Student: The target is a Spy/CpxP family protein refolding chaperone from Thiohalophilus sp., with this sequence: MKMKQFIVTTVMTSGLLAGASTPALADNGDLCNKGGKHAAYKDHKRGARPMQRLMEKLDMEQAQREQVEKIVTSRHDAMQEQRQAMRDIREKLRQIVTSDEYDAAKVKQLAEQKARLAGEMTLQRTRMMHNIYQQLTPEQQKKLQAMRGQHRHHKS

The starting design is a 91-residue minibinder: SDEDLEDLAEDIVSYAPDFSDEDKEDLYRQILEQIARLKRQGLSSRQVAEIILEAGREYIIEDTEDFDDEDEIHDAFDDMSFIYSFIFEDE

In silico complex, binder last:
């Protein structure tokens, strides 16, 4: 398998998209000429690494970390039924794609169910993060809020 | 921070489960090069993280041959995006 290039196309601060932006966005010569000297990747297990990183940045104590783990696990358990339902919807949609006739009403019904499940997953993520926030000391909460970018120049 | 962006790159690569070790290393290197490019353009770490997460999502989905995995990849990247929104500064 030949690996495709990971190229990010963006609109930059001085960039205009008047037909010439692609050459500027394709300026990645550094990527092409370093085939023998690559940054080392340390293989990490798929999982809750972003949460572990957040806990480290906030200097959470062991007891707090254990509470966060319970919260994360509880969300995972609560979402298992929703994940199964999402897989079922995908299977039904795939069957319609390969069928002899396109059942537009069924596709609409399944798409609406999928959207509701996605919304429920967002609610669960938001609740999880709120519960974690409540485990923090006031000092840690202030640090988290500062991390979220108090880059304002305004006074209120 | 730069360390947080490197962690983000590692997390993105972790969702490419069928890649060989060589392909994972290559993807990681490519993500780091794009992070460096975007920072040279003056983008904040938060802006870079948002762009890199979306590009990573698209990259992993385009490499997925099974429609069943697409929504699971979206869910995972939504989780990463939400958690990393608390790690990076809002600039």
């Amino acid at each position: 398998m030949k690996m495709k290039q990971f190229i990010v196309t963006t609109v930059m601060t001085s960039g205009l998209l008047a037909g010439a932006s692609t050459p500027a966005l394709a300026d990645n010569g550094d990527l092409c000429n370093k085939g023998g000297k690559h940054a080392a990747y340390k293989d990490h297990k798929r999982g809750a690494r972003p949460m572990q990183r957040l806990m480290e940045k906030l200097d959470m104590e062991q007891a707090q970390r254990e509470q966060v783990e319970k919260i994360v696990t509880s969300r995972h358990d609560a979402m298992q039924e929703q994940r199964q339902a999402m897989r079922d919807i995908r299977e039904k949609l795939r069957q319609i794609v390969t069928s002899d006739e396109y059942d537009a009403a069924k596709v609409k019904q399944l798409a609406e169910q999928k959207a509701r499940l996605a919304g429920e997953m967002t609610l669960q993520r938001t609740r999880m993060m709120h519960n974690i926030y409540q485990q923090l000391t006031p000092e840690q909460q202030k640090k988290l809020q500062a991390m979220r970018g108090q880059h304002r120049h305004h006074k209120s | 921070s730069d360390e947080d962006l490197e962690d983000l790159a590692e997390d993105i690569v972790s969702y490419a489960p069928d890649f060989s070790d060589e392909d994972k290393e290559d993807l990681y290197r490519q993500i780091l090069e794009q992070i460096a490019r975007l920072k040279r353009q003056g983008l904040s770490s938060r802006q870079v993280a948002e762009i890199i997460l979306e590009a990573g999502r698209e990259y992993i989905i385009e490499d997925t041959e099974d429609f069943d995995d697409e929504d699971e990849i979206h869910d995972a990247f939504d989780d990463m995006s939400f958690i990393y929104s608390f790690i990076f500064e809002d600039e």

How does it sit on the target?

Tutor: All structures and outcomes here are computed, not measured. Acidic side chains on binder helix 1 pair with the target's Arg49, Arg53 and Lys57. Helices 2 and 3 surround the target's Phe6, in its N-terminal loop. Helix 4 sets more acids against the target's Arg75, Arg83, Arg90 and Arg125, and hydrophobic residues against its Pro50, Leu54 and Met129. This design is our first reference, and only a better one replaces it.

Student: Does the first trial, the binder swaps Ile31→Leu + Leu43→Val, improve binding?

Tutor: No, predicted binding is on a par. Ile31 in helix 2 rests against the target's Phe6, a contact leucine loses as the binder shifts. Loop position 43 has no lasting partner either way.

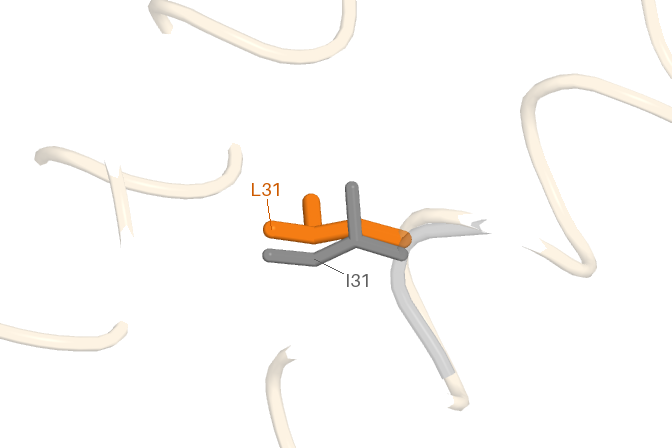
Ile31→Leu with the old binder overlaid on the new pose, old side chain gray and new orange; target residues, otherwise blue, are too distant to draw. Throughout, dashed lines are the polar contacts of just the one model drawn; some don't hold up in repeat predictions, and the text doesn't count them.

Student: Does Lys24→Tyr + Glu89→Phe + Asp90→Tyr sacrifice binding strength?

Tutor: No, modelled strength is preserved. Position 24 gives up its salt bridge to the target's Asp43. In the binder's tail, Phe89 finds no steady partner, and position 90 moves from the target's His151 to His153.

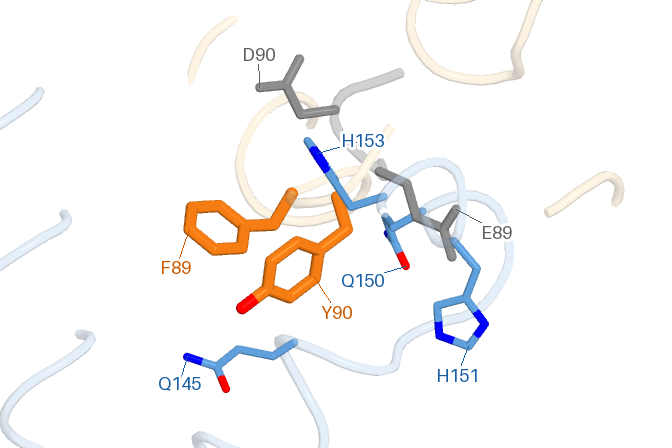
Asp90→Tyr and Glu89→Phe near target Gln150, His151 and His153, with the old binder overlaid on the new pose.

Student: Is Gln34→Leu + Glu72→Tyr + Glu89→Arg beneficial, detrimental or neutral?

Tutor: Detrimental, by prediction. In the reference, Gln34 touches the target's Phe6 and Ile7, while the glutamates only graze the target. Removing acids and adding arginine may suit this basic surface poorly, but the variant has no reliable pose to check.

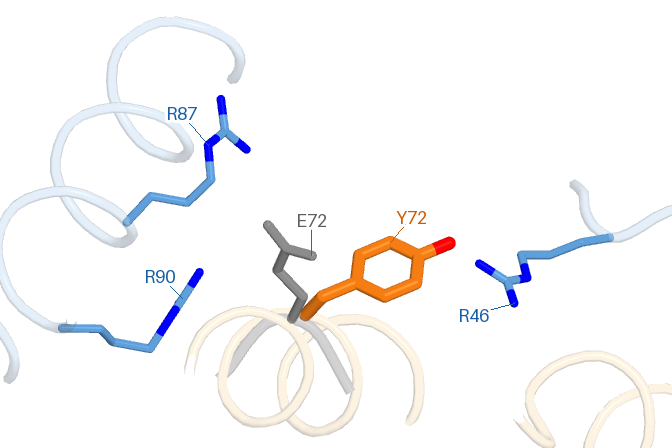
Glu72→Tyr, placed on the earlier pose, near target Arg46, Arg87 and Arg90.

Student: How does Ile51→Gln + Tyr59→Met + Glu72→Gly fare?

Tutor: About equally in the model. On helix 3, Met59 keeps contact with the target's Phe6 but loses tyrosine's hydrogen bond to its Lys4 backbone. Gln51 gains contact with the target's Val8 and Thr10, perhaps compensating. Position 72 stays marginal.

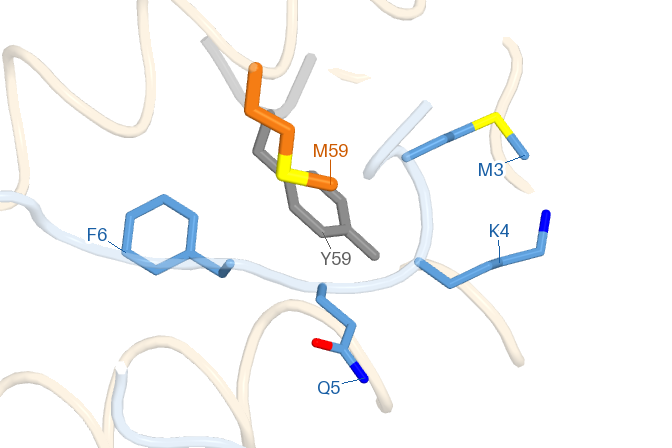
Tyr59→Met beside target Met3, Lys4, Gln5 and Phe6.

Student: Does Glu25→Asp + Tyr28→Gln + Ile31→Leu improve on the reference?

Tutor: No, computed binding is about level. Positions 25 and 28 let go of the target's Tyr41, suggesting that contact is dispensable. This time Leu31 stays against the target's Phe6.

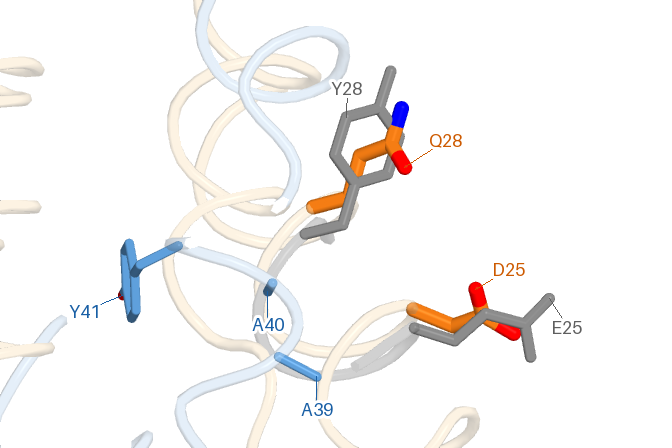
Glu25→Asp and Tyr28→Gln near target Ala39, Ala40 and Tyr41.

Student: Does Ser14→Asp + Phe67→Pro + Asp71→Glu cost any strength?

Tutor: No, predicted strength improves, and this becomes the reference. On helix 1, position 14 trades a backbone hydrogen bond with the target's Arg46 for a salt bridge to its Arg49. On helix 4, the longer Glu71 keeps the bridge to the target's Arg90, loses its Lys114 and reaches its Arg87. Pro67 only brushes the target's Arg94, which now pairs with binder Glu70. Better charge pairing is a plausible cause, though no swap is isolated.

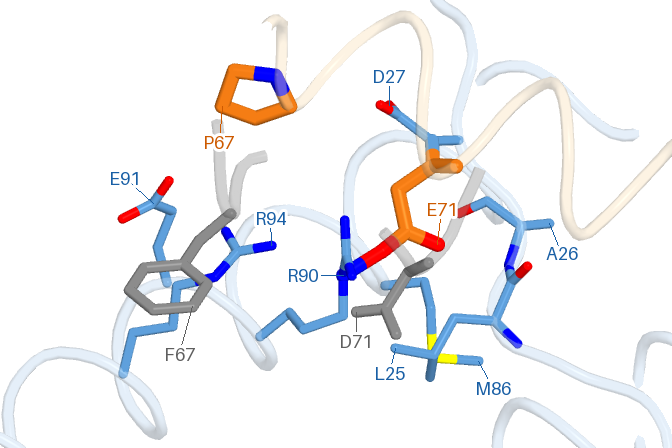
Asp71→Glu and Phe67→Pro near target Met86, Arg90, Glu91 and Arg94.

Student: Which label fits Leu43→Gln + Asp75→Ala + Phe82→Met?

Tutor: Detrimental, as computed. In the reference, Asp75 on helix 4 bridges the target's Arg75, Arg83 and Arg125, and Phe82 lies against its Arg125, Thr126 and Met129. Alanine cannot make those bridges, which may be the cost, but no dependable pose emerges.

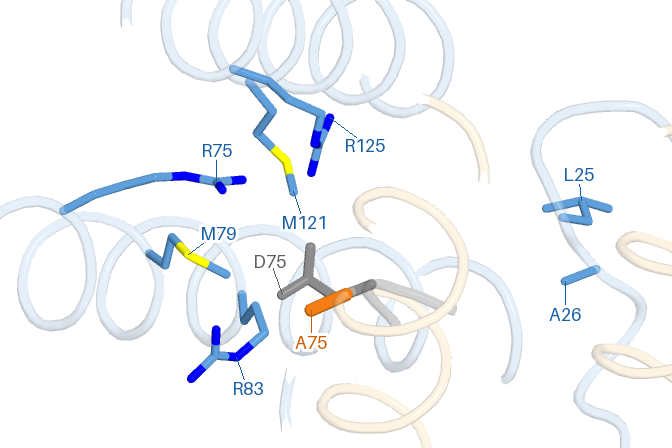
Asp75→Ala among target Arg75, Met79, Arg83 and Arg125.

Student: How does Gln34→Glu + Asp68→Ser + Ile87→Glu compare?

Tutor: It is predicted to fare worse. Position 34 loses most of its contact with the target's Phe6 and Ile7, and Ser68 drops the bridge to its Arg87. Glu87 gains a bridge to the target's Lys57, but brings charge beside its nonpolar Met147. Any of these could contribute.

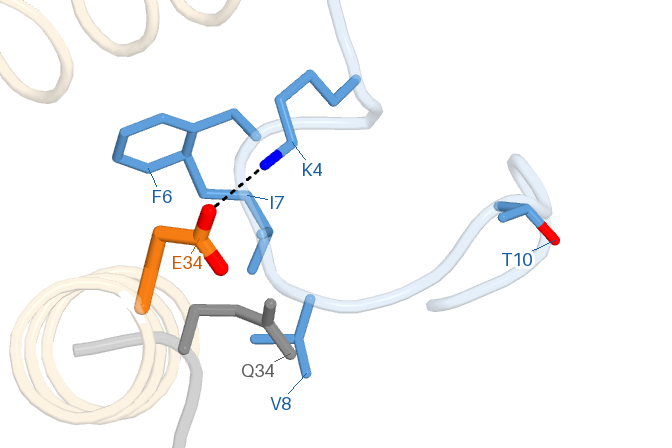
Gln34→Glu near target Phe6, Ile7 and Val8.

Student: Is binding improved by Asp4→Glu + Ile73→Met + Asp75→Phe?

Tutor: No, it is expected to be similar. Glu4 loses the bridge to the target's Lys57, and position 73 stays out of contact. Phe75 replaces salt bridges with packing against the target's Arg75, His76, Met79 and Arg83, so a large side chain may make up for lost charge here.

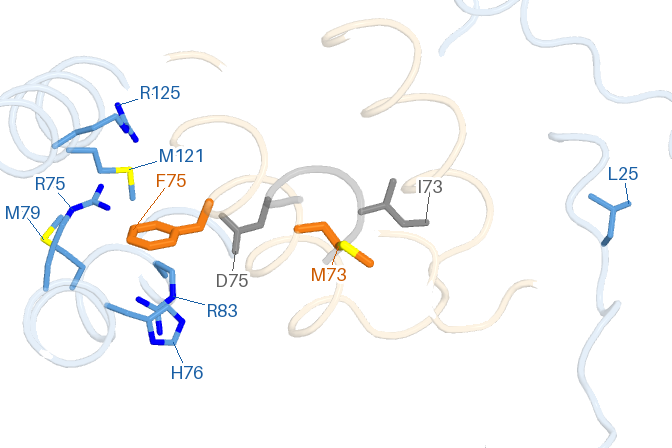
Asp75→Phe and Ile73→Met with target Arg75, His76, Met79 and Arg83.

Student: Does Tyr15→Leu + Glu89→Pro sacrifice strength?

Tutor: No, predicted strength improves greatly, and both swaps join the reference. Tyr15 on helix 1 hydrogen-bonds to the backbone of the target's Gly47, whereas leucine lies against its Arg46. Pro89 meets the target's Arg148, where glutamate only skimmed its Met147. The binder also shifts, bringing helix 2 onto the target's Val8. Better packing may explain the gain, but the two swaps cannot be separated.

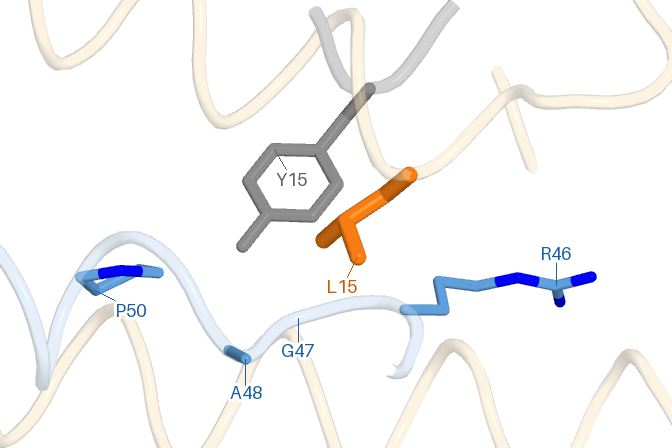
Tyr15→Leu beside target Arg46, Gly47, Ala48 and Pro50.

Student: Beneficial, detrimental or neutral: Asp11→Glu + Ile73→Val?

Tutor: Strongly detrimental in the prediction. Asp11 on helix 1 bridges the target's Arg49 and Arg53. Glutamate keeps only the latter bridge, and binder Asp14 loses its hold on Arg49 too. Position 73 hardly touches the target, so I suspect that glutamate's extra methylene upsets a closely spaced charge network.

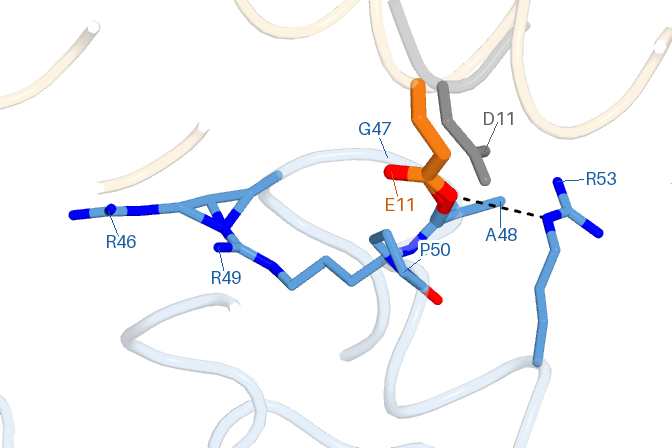
Asp11→Glu near target Arg49, Pro50 and Arg53.

Student: How does Leu27→Val + Asp78→Gly + Pro89→Glu fare?

Tutor: About equally, as modelled. The smaller Val27 leaves the target's Phe6, and Gly78 scarcely reaches its Arg125. Glu89 still contacts the target's Arg148, which hints that proline is not essential there.

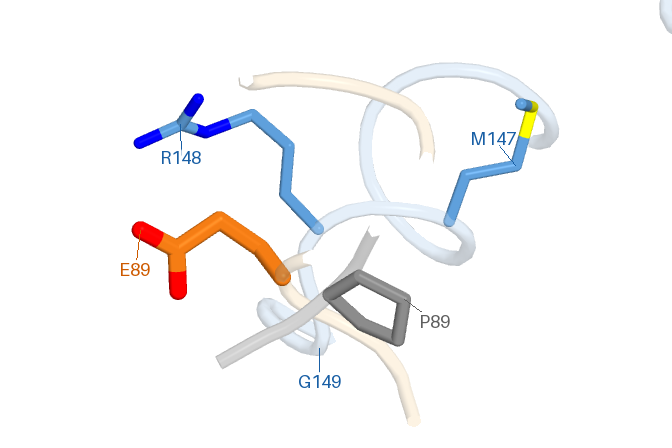
Pro89→Glu beside target Met147, Arg148 and Gly149.

Student: Does Glu33→Arg + Arg37→Ser bind better than the reference?

Tutor: No, predicted binding is much the same. Position 33 on helix 2 has no regular partner either way. Ser37 loses arginine's hydrogen bond to the backbone of the target's Val8, while binder Leu38 settles against that valine, possibly offsetting the loss.

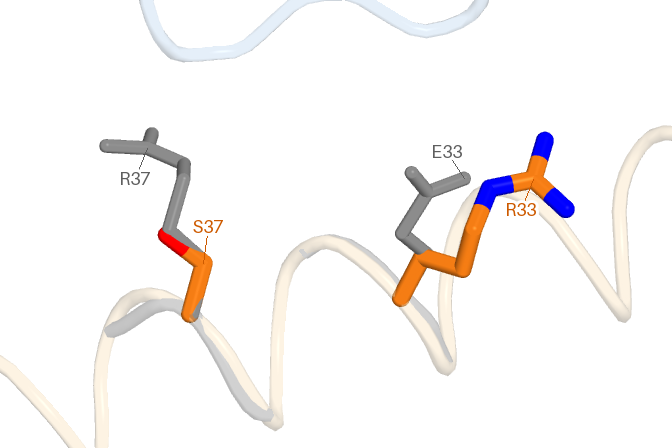
Arg37→Ser and Glu33→Arg, with the old binder overlaid on the new pose and no target residue near enough to draw.

Student: Does Gln41→Met + Tyr59→Leu + Glu71→Arg give up strength?

Tutor: Yes, the predicted loss is large, and there is no trustworthy pose. In the reference, Gln41 is peripheral, Tyr59 lies along the target's Lys4 to Phe6, and Glu71 bridges its Arg90 beside Arg83 and Arg87. Since methionine was tolerated at 59, repulsion of Arg71 by those arginines is the likelier cause, though unproven.

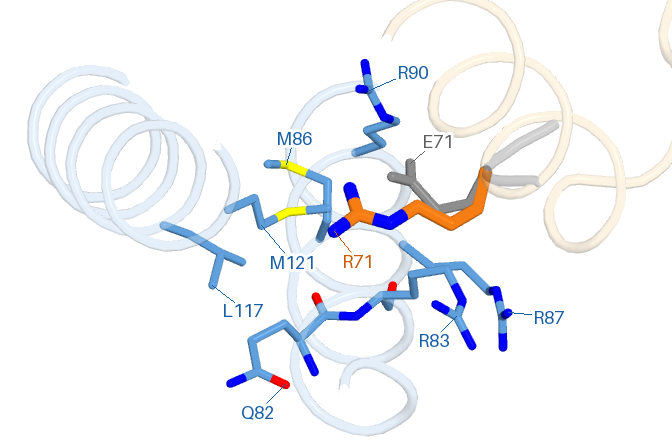
Glu71→Arg, placed on the earlier pose, among target Arg83, Met86, Arg87 and Arg90.

Student: What label does Asp11→Tyr + Glu33→Met get?

Tutor: Detrimental, by a wide computed margin. Tyr11 touches the target's Arg49 and Pro50 but forms no salt bridge, and binder Asp7 and Glu10 lose contacts with the target's Arg53. Position 33 remains unengaged, which again points to a need for aspartate at 11.

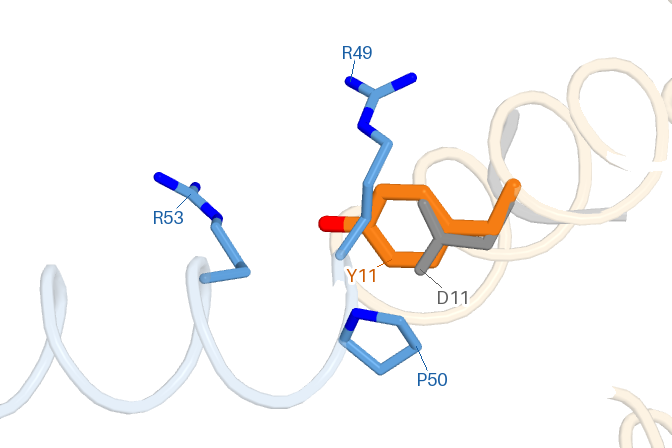
Asp11→Tyr near target Arg49, Pro50 and Arg53, with the old binder overlaid on the new pose.

Student: How does Tyr28→Gln + Ile87→Glu do?

Tutor: Worse, according to the prediction. Position 28 has no stable contact before or after. Ile87 on helix 4 leans on the target's Lys57; glutamate bridges that lysine but also sits against the target's Leu54 and Met147. Both trials with Glu87 decline, suggesting the bridge does not repay placing charge in a greasy patch.

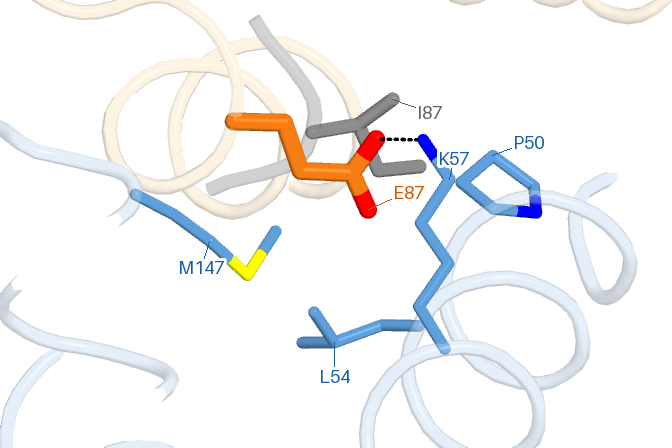
Ile87→Glu among target Pro50, Leu54, Lys57 and Met147.

Student: Does Asp14→Ser + Asp23→Glu + Tyr28→Leu improve binding?

Tutor: No, modelled binding declines. Ser14 still touches the target's Arg49, but without the salt bridge. Position 23 stays on the target's Met1, and 28 stays unengaged. That supports a role for the charge at 14, although binder Asp78 and Pro89 also lose contacts.

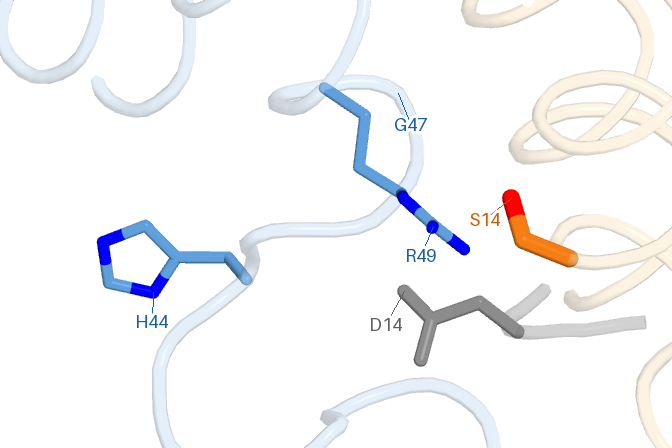
Asp14→Ser near target His44, Gly47 and Arg49.

Student: Does Glu65→Lys + Asp75→Glu + Phe82→Met sacrifice strength?

Tutor: No, predicted strength improves, making this the reference. Glu75 keeps the bridge to the target's Arg83, exchanges its Arg125 for its Arg75, and reaches its Met79, perhaps combining charge pairing with extra packing. Met82 stays on the target's Arg125 and Met129, and Lys65, in a loop, has no steady partner. No swap earns sole credit, but Met82 appearing here makes Ala75 the stronger suspect in the earlier decline.

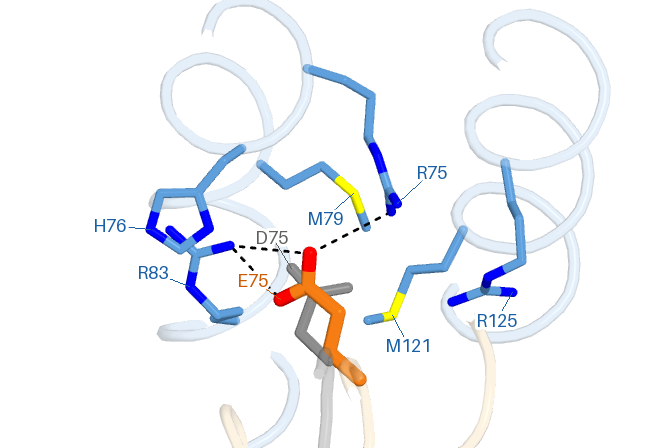
Asp75→Glu among target Arg75, Met79, Arg83 and Arg125.

Student: Which design is best overall?

Tutor: This last one, predicted to bind far better than the start, with a confidently modelled interface. It carries Ser14→Asp + Tyr15→Leu + Glu65→Lys + Phe67→Pro + Asp71→Glu + Asp75→Glu + Phe82→Met + Glu89→Pro.

Its sequence is: SDEDLEDLAEDIVDLAPDFSDEDKEDLYRQILEQIARLKRQGLSSRQVAEIILEAGREYIIEDTKDPDDEEEIHEAFDDMSMIYSFIFPDE

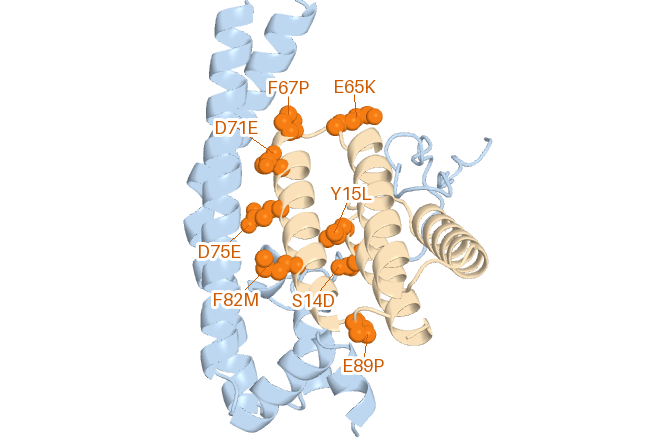
The final complex, target pale blue and binder pale orange, with side chains that differ from the start as orange spheres.

Student: So what does this target want from a binder?

Tutor: The predictions favor acids of suitable length facing its arginines. On helix 1, that means aspartate at 11 and 14, near the target's Arg49 and Arg53. On helix 4, it means glutamate at 71 and 75, facing the target's Arg75, Arg83 and Arg90, though phenylalanine is tolerated at 75.

They also favor nonpolar packing alongside: binder Leu15 on the target's Arg46, and binder Met82, Ile83, Phe86 and Ile87 over the patch around the target's Leu54, Met129 and Met147. Helices 2 and 3 hold the target's N-terminal loop through binder Gln30, Gln34 and Tyr59. That region accepts several swaps, although both trials replacing Gln34 decline.

The predictions argue against a longer or aromatic residue at 11, serine at 14, positive charge at 71, alanine at 75 and glutamate at 87. Because the swaps come in groups, each of these preferences remains an inference.